# Shaping a minibinder for the helical face of an FCH domain-containing protein

A tryptophan stands out on the helical face of this target, an FCH domain-containing protein from Rhabditomorpha, its broad ring set among leucines and charged side chains. The binder is a 77-residue miniprotein that lays its third helix along that face. All structures here are computer models, so every effect on binding is a prediction and not a measurement.

Target sequence: MAVELALLSYARFGLALHEHSQLMDLDRILNDRIDGLEIAFERTKAWSTYSKDLLSYIRSRLQLEQDHARRVTALVEACRRDIAKPFMPLRDVFESSFDSDIDLVGRTKETTDHLKARVVEALDARRKEHDIQRGALKLEWTKMTKSLVSPCRVNIEYRPLT

Starting binder: SPILRFTRSQLEDLRELIGDEDDPDVVRARELVERAEEVERRAEEGEDSEEASEELLLLGVLQALTVYSAYLKSYFQ

In silico complex, binder last:
């Protein structure tokens, strides 16, 4: 819960900082078409690599949180078995504490599963689609520099991944 | 032009995502389309088509960057 929010906040900050840096150069890029093209393609690649590395870290961190939740569950279940004797003092108090721990790690599992499937994997799929778009645009650049006219075998319009 | 079609298509995808014509990303994407349309108009009037093709490609790449960053922002906001 708190760790997941921290990871998302870190990702937001990193993405905003990177985006701001790239957008501050737009006028220079537009005014220098040849060098601007090289800079623009470098920026799209850098952006994709940055996003990939950030999402890889977040994915691994979420896996660690899930592994932790699994280990806590195992510890609780083992302790329940070890203390399941009648007439032991404070057993009801410890059983209630175990229920609270299981509830907490259960909520952690639900949150991390949701973040992984709905946010991390979805953003990584969007990053991959951006790489396809970049490749199609780069093919058009290659055709321009060769001055040869051939039908483009790769459509530069967005191709759905569905 | 395939690149102009791409640039327009990306604006439409962004409009669908955001739904606010005054959003800075939509404004930027609309500006890029307008510039790309002007480039094609100048090329049709007999200007250097090599320069027009290079400028058009640059505008398409910048459009892709604009839209990609907007999608990323929407998932983290």
């Amino acid at each position: 819960m708190a760790v997941e929010l921290a990871l998302l906040s870190y990702a937001r900050f990193g993405l905003a900082l990177h985006e701001h840096s790239q957008l501050m150069d737009l006028d220079r890029i537009l005014n220098d078409r040849i060098d601007g093209l090289e800079i623009a393609f470098e920026r799209t690649k850098a952006w994709s690599t940055y996003s990939k590395d950030l999402l890889s870290y977040i994915r691994s961190r979420l896996q660690l949180e899930q592994d932790h939740a699994r280990r806590v569950t195992a510890l609780v279940e083992a302790c329940r078995r070890d203390i399941a004797k009648p007439f032991m003092p404070l057993r009801d108090v410890f059983e209630s504490s175990f229920d609270s721990d299981i509830d907490l790690v259960g909520r952690t599992k639900e949150t991390t599963d949701h973040l992984k499937a709905r946010v991390v994997e979805a953003l990584d799929a969007r990053r991959k689609e951006h790489d396809i778009q970049r490749g199609a645009l780069k093919l058009e650049w290659t055709k321009m520099t060769k001055s040869l006219v051939s039908p483009c075998r790769v459509n530069i319009e967005y191709r759905p991944l569905t | 032009s395939p690149i102009l079609r791409f640039t327009r298509s990306q604006l439409e995808d962004l409009r669908e995502l955001i739904g606010d014509e005054d959003d800075p990303d939509v404004v930027r994407a609309r500006e890029l389309v307008e510039r790309a349309e002007e480039v094609e108009r100048r090329a049709e009037e007999g200007e250097d088509s090599e320069e027009a093709s290079e400028e058009l490609l640059l505008l398409g790449v910048l459009q892709a960057l604009t839209v990609y960053s907007a999608y990323l922002k929407s998932y983290f906001q």

The tryptophan is the target's Trp47, and the binder's Leu65, Tyr68, Ser69 and Leu72 gather around it. To one side, binder Leu57 and Val61 meet a patch that includes target Leu37, Phe41 and Leu137. To the other, binder Tyr75 and Phe76 lie against target Leu123 and its neighbors. Each mutant is built on and compared with the current lead, initially the starting binder, and all swaps are in the binder.

## Tyr68 to Gln

Swapping Tyr68 to Gln increases predicted affinity. The tyrosine on helix 3 lies against target Trp47, Arg126, Arg127 and His130 and hydrogen-bonds to Ser51, whereas glutamine keeps only Trp47 and His130. The lost contacts do not explain the gain, though a bulky ring may be awkward in this partly polar spot. The mutant becomes the current lead.

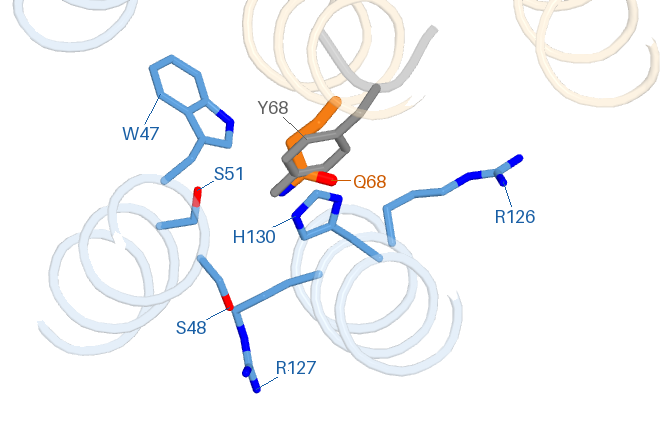
Tyr68 to Gln beside target Trp47, Ser51, Arg126 and His130, with the old side chain gray, the new one orange and target residues blue. In every panel, a dashed line is a polar contact in that particular model; some don't hold up in repeat predictions, and the text doesn't count them.

## Phe76 to Tyr

With Phe76 changed to Tyr, the binder is predicted to bind far more weakly. Near the end of helix 3, phenylalanine rests on target Leu8 and Ala11, while the mutant cannot be placed reliably. The added hydroxyl probably pays a price for leaving water in such nonpolar surroundings. Phe76 stays.

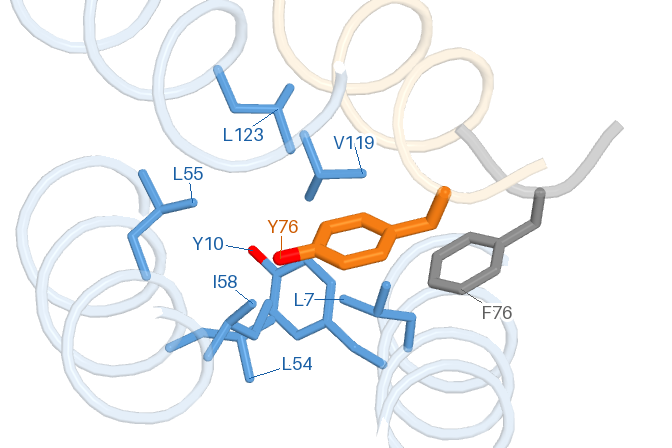
Phe76 to Tyr, overlaid on the earlier pose, near target Leu7, Ile58, Val119 and Leu123.

## Gln68 to Leu, Lys73 to Ala and Ser74 to Arg

Together, Gln68 to Leu, Lys73 to Ala and Ser74 to Arg make a poorer predicted binder. In the current lead, Gln68 touches target Trp47 and His130, Lys73 grazes target Leu15, and Ser74 has no lasting partner. Losing a polar group at position 68 may matter, but with an uncertain pose no single swap can be blamed. None is kept.

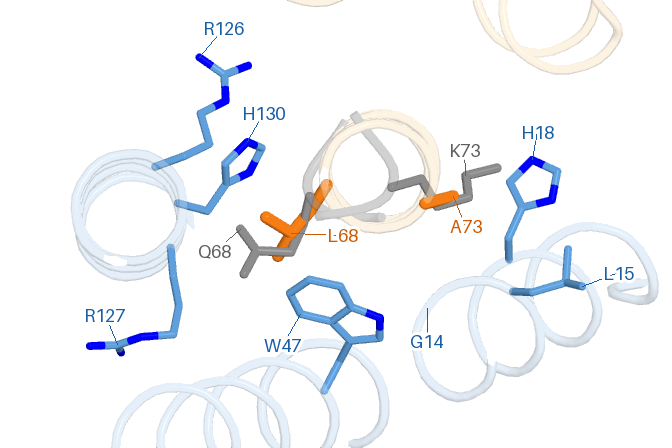
Gln68 to Leu and Lys73 to Ala, with target Leu15, His18, Trp47 and His130.

## Ala64 to Ile

Ala64 to Ile is predicted to boost binding. From the middle of helix 3, alanine hardly reaches target His130, but isoleucine fits against Thr44, His130, Gln133 and Arg134. The branched side chain seems to fill vacant space, using the carbon-rich parts of polar neighbors as a packing surface. Binder Gln10 also gains a hydrogen bond to target His130. Ile64 is carried forward.

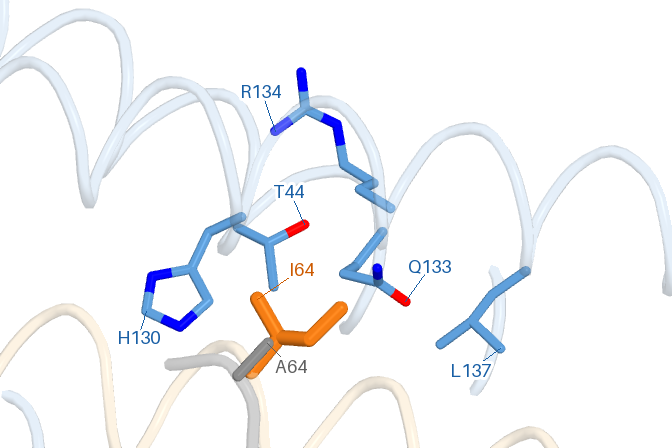
Ala64 to Ile among target Thr44, His130, Gln133, Arg134 and Leu137.

## Phe76 to Trp

Predicted affinity decreases sharply when Phe76 goes to Trp. In the current lead, phenylalanine nestles among target Ala11, Leu55, Ile58, Val119 and Leu123. Tryptophan picks up Leu7 but gives up Leu55 and Leu123, and binder Tyr75 loses target Val119. As with tyrosine, a larger and more polar ring appears to suit this hydrophobic pocket poorly, and the swap is dropped.

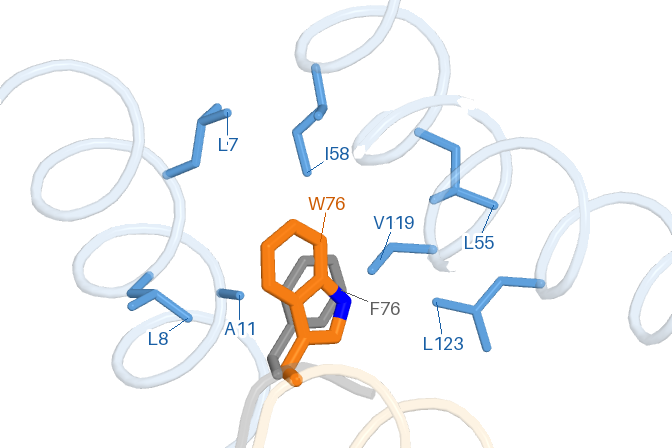
Phe76 to Trp amid target Leu7, Ala11, Leu55, Ile58, Val119 and Leu123.

## Tyr71 to Phe

Changing Tyr71 to Phe leaves predicted affinity about the same. Either ring leans from helix 3 onto target Arg126, but only tyrosine hydrogen-bonds to it. That bond seems to add little, perhaps because water can serve the arginine equally well. The current lead keeps Tyr71.

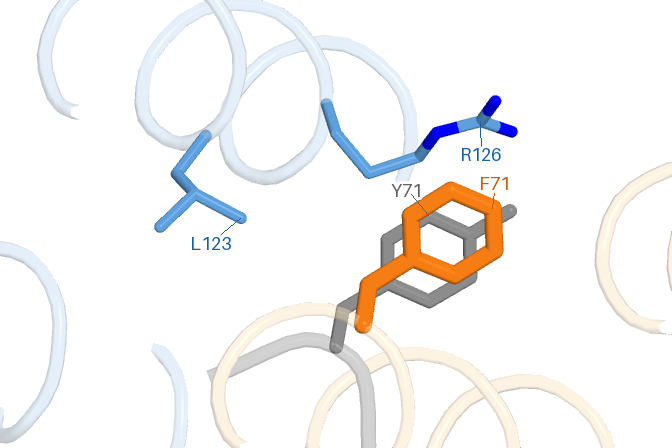
Tyr71 to Phe next to target Leu123 and Arg126.

## Asp13 to Gln, Glu50 to Asp and Leu57 to Glu

The combination of Asp13 to Gln, Glu50 to Asp and Leu57 to Glu is predicted to diminish binding greatly. Beforehand, Asp13 forms a salt bridge with target Arg126, Glu50 skims target Leu148, and Leu57 sits among target Leu37, Leu137, Trp141 and Met144. The mutant has no dependable pose. A charge in that greasy patch is a plausible cause, although the salt bridge is removed too and the effects cannot be separated. The current lead stands.

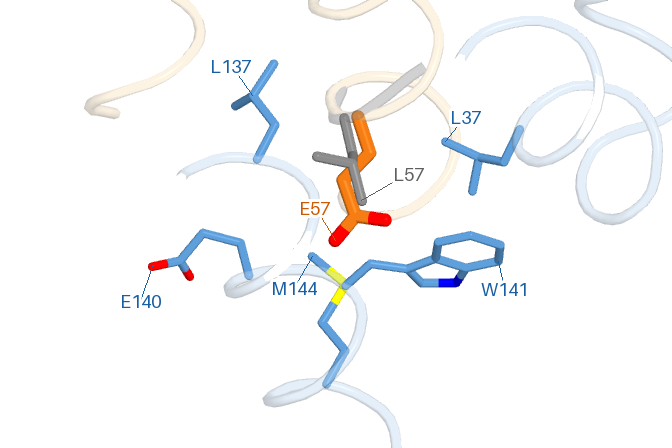
Leu57 to Glu, superimposed on the earlier pose, with target Leu37, Leu137, Glu140, Trp141 and Met144.

## Lys73 to His

The Lys73 to His mutant is predicted to bind more weakly. Lysine, late in helix 3, lies along target Leu15, while histidine finds no consistent contact, and binder Leu62 also parts from target Leu26. Lysine's long, flexible chain may offer reach that the shorter ring lacks. Lys73 is retained.

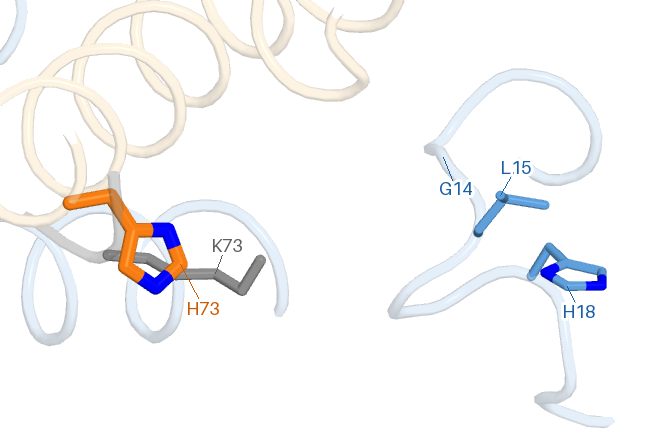
Lys73 to His near target Gly14, Leu15 and His18.

## Asp13 to Tyr

Asp13 to Tyr yields a much poorer predicted binder. This helix 1 position still touches target Arg126, but the salt bridge is gone. Binder Gln10 also loses its hydrogen bond to target His130, and binder Phe76 slips off target Ile58. Packing alone apparently cannot replace the charge pairing here, so Asp13 remains.

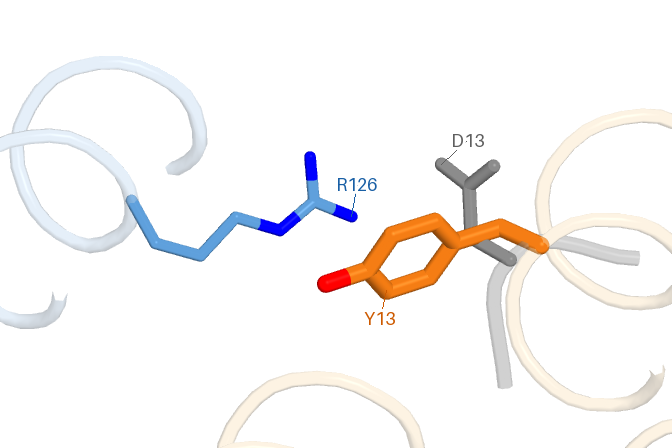
Asp13 to Tyr beside target Arg126.

## Tyr75 to Asp

Turning Tyr75 to Asp causes a large decrease in predicted affinity. Near the binder's C terminus, tyrosine covers target Val119, Ala122 and Leu123. Aspartate abandons them for a salt bridge with target Arg126, while binder Asp13 loses its own bridge to that arginine. The mutant thus seems to sacrifice hydrophobic cover merely to relocate a charge pair, and it is set aside.

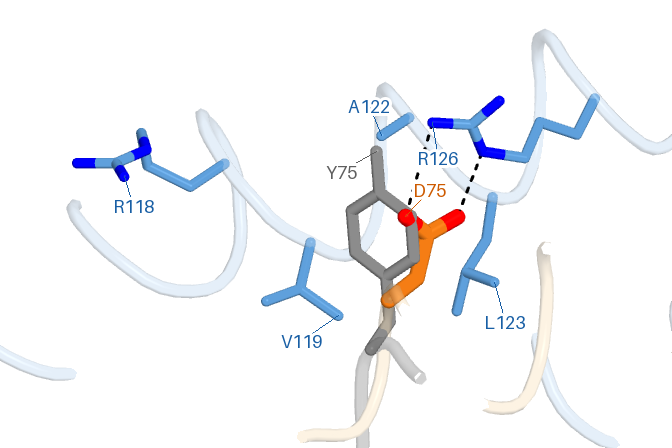
Tyr75 to Asp with target Val119, Ala122, Leu123 and Arg126.

## Arg35 to Glu, Glu54 to Ile and Ser69 to Glu

A mutant carrying Arg35 to Glu, Glu54 to Ile and Ser69 to Glu is predicted to bind much more weakly. In the current lead, Arg35 on helix 2 pairs with target Asp27 and touches Leu30. Binder Glu54 only brushes the target, and Ser69 abuts target Trp47. Repulsion from Asp27 or a charge crowded against Trp47 could each contribute, but the mutant's placement is too uncertain to tell. These swaps go no further.

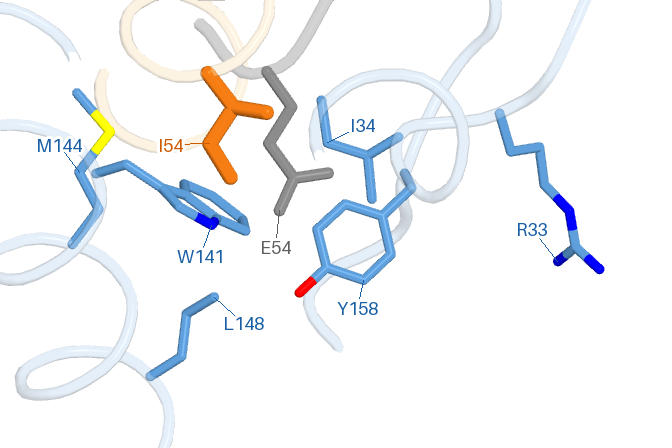
Glu54 to Ile near target Arg33, Ile34, Trp141 and Met144.

## Gln10 to Tyr, Leu62 to Lys and Leu65 to Ala

Gln10 to Tyr, Leu62 to Lys and Leu65 to Ala jointly give a better predicted binder. Position 10 on helix 1 exchanges a hydrogen bond to target His130 for packing against His130 and Gln133. Position 62 moves from target Leu26 and Ile29 to Ile34, and position 65, formerly against target Arg43 and Thr44, now scarcely reaches Thr44.

The binder also shifts, bringing its Phe6 and Ile64 onto target Leu137. The new packing may outweigh what the leucines supplied, but the credit belongs to the set, which passes into the current lead.

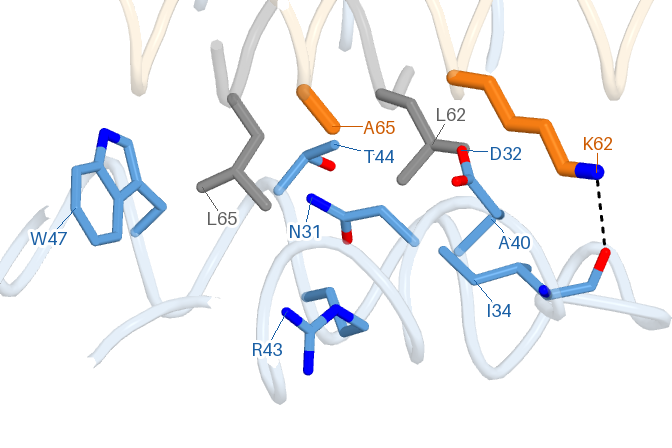
Leu62 to Lys and Leu65 to Ala, with target Ile34, Arg43, Thr44 and Trp47.

## Gln68 to Asn

Shortening Gln68 to Asn is predicted to diminish binding. Glutamine here hydrogen-bonds to the backbone of target Thr44 and presses against Thr44 and Trp47. Asparagine, one methylene shorter, instead touches and hydrogen-bonds to target His130. In this pose the longer reach appears more useful, and the current lead is unchanged.

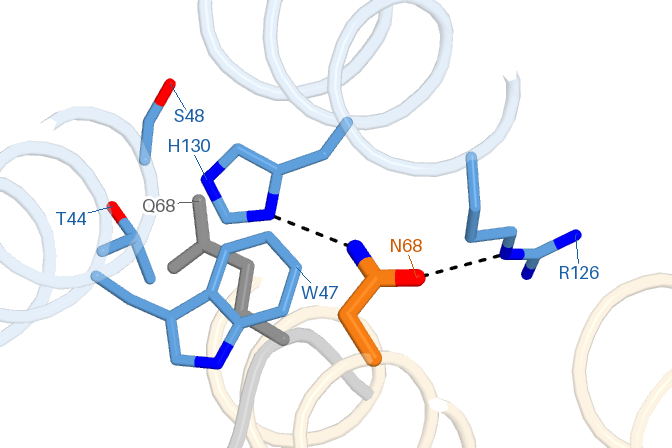
Gln68 to Asn among target Thr44, Trp47, Arg126 and His130.

## Leu57 to Tyr, Gln68 to Asn and Tyr71 to Phe

Combining Leu57 to Tyr, Gln68 to Asn and Tyr71 to Phe decreases predicted affinity steeply. No trustworthy pose emerges. Separately, Asn68 brings a smaller loss and Phe71, on an earlier lead, is about neutral. Suspicion therefore falls on Tyr57, which may be too bulky or polar for leucine's place between target Leu37, Leu137, Trp141 and Met144, though it is not tested alone. The mutant is discarded.

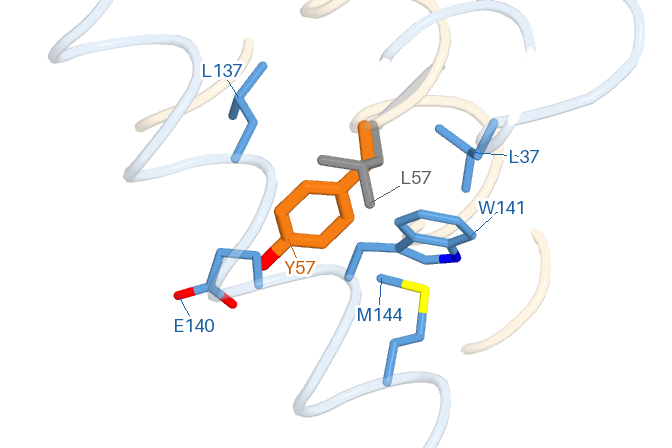
Leu57 to Tyr, laid over the earlier pose, with target Leu37, Leu137, Trp141 and Met144.

## Ile3 to Gln, Phe6 to Trp and Leu72 to Glu

With Ile3 to Gln, Phe6 to Trp and Leu72 to Glu, the design is a far poorer predicted binder. In the current lead, Ile3 and Phe6 on helix 1 share target Leu137, and Leu72 lies against target Trp47 and Tyr50. The model cannot settle on a position for the mutant. Burying a carboxylate against those rings is probably costly, but the helix 1 swaps may also disturb nonpolar packing. None is adopted.

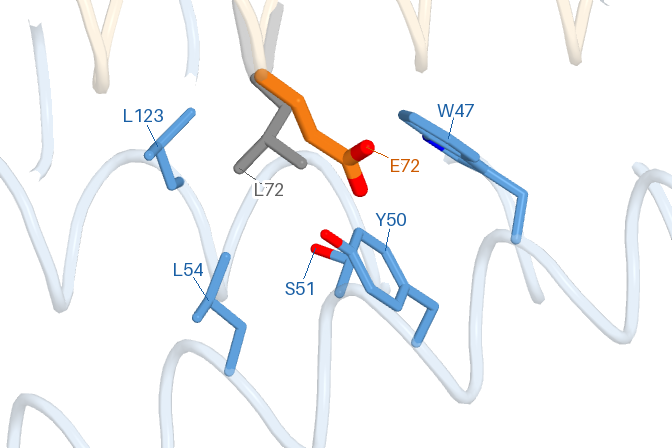
Leu72 to Glu, placed on the earlier pose, near target Trp47, Tyr50, Leu54 and Leu123.

## Lys62 to Leu, Ala65 to Leu and Gln68 to Asn

After Lys62 to Leu, Ala65 to Leu and Gln68 to Asn, the binder is predicted to bind more tightly. The pose shifts again. Position 62 leaves target Ile34 for Leu26, Ile29 and Leu30, and Leu65 regains target Arg43 and Thr44. Asn68 gives up target Thr44 but touches Trp47 and hydrogen-bonds to Arg126 and His130. Further hydrogen bonds join binder Tyr10 to target Glu129 and binder Ser69 to target Trp47.

Since Asn68 alone is unfavorable, the leucines may either offset its cost or seat the helix where a shorter amide fits. All three swaps are kept.

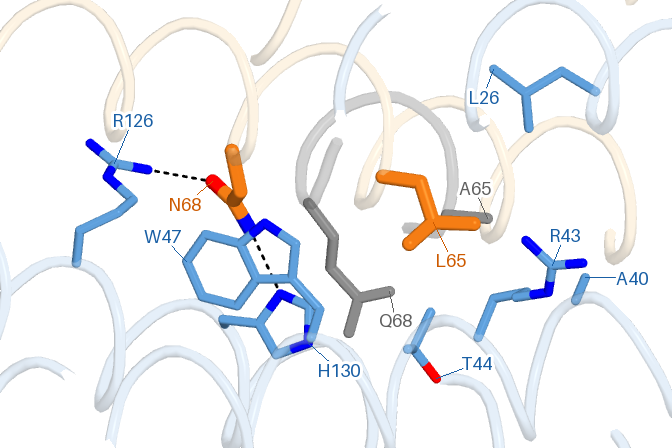
Gln68 to Asn and Ala65 to Leu, with target Arg43, Thr44, Trp47, Arg126 and His130.

## The design with Gln10 to Tyr, Ala64 to Ile and Tyr68 to Asn

That last mutant is the best design overall: SPILRFTRSYLEDLRELIGDEDDPDVVRARELVERAEEVERRAEEGEDSEEASEELLLLGVLQILTVNSAYLKSYFQ

It is predicted to bind far more tightly than the starting binder, and its interface is modeled with confidence. With Leu62 and Leu65 restored, its net changes are Gln10 to Tyr, Ala64 to Ile and Tyr68 to Asn.

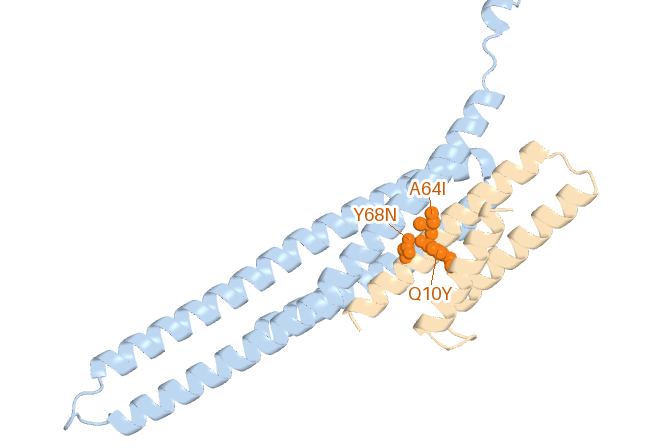
The final complex, with the target pale blue, the binder pale orange and side chains that differ from the start as orange spheres.

## What this target wants from a binder

The predictions favor a largely hydrophobic stripe along binder helix 3. Leu57 and Val61 cover the patch around target Leu137, Leu72 meets target Trp47, and Tyr75 and Phe76 occupy the region around target Val119 and Leu123. Single swaps support isoleucine over alanine at 64, tyrosine over aspartate at 75, and phenylalanine over either larger ring at 76. Leucines suit 62 and 65 in the final pose, although those positions tolerate change in company with Tyr10.

Among polar contacts, the models favor aspartate at 13 near target Arg126, lysine at 73, and an amide at 68 whose best length may depend on its neighbors. Position 71 accepts tyrosine or phenylalanine. The clearest things to avoid are enlarging Phe76, making position 75 acidic and trading Asp13 for a ring. Charge or extra bulk at 57 and acids at 35, 69 or 72 also look unfavorable, though that evidence comes only from combined swaps.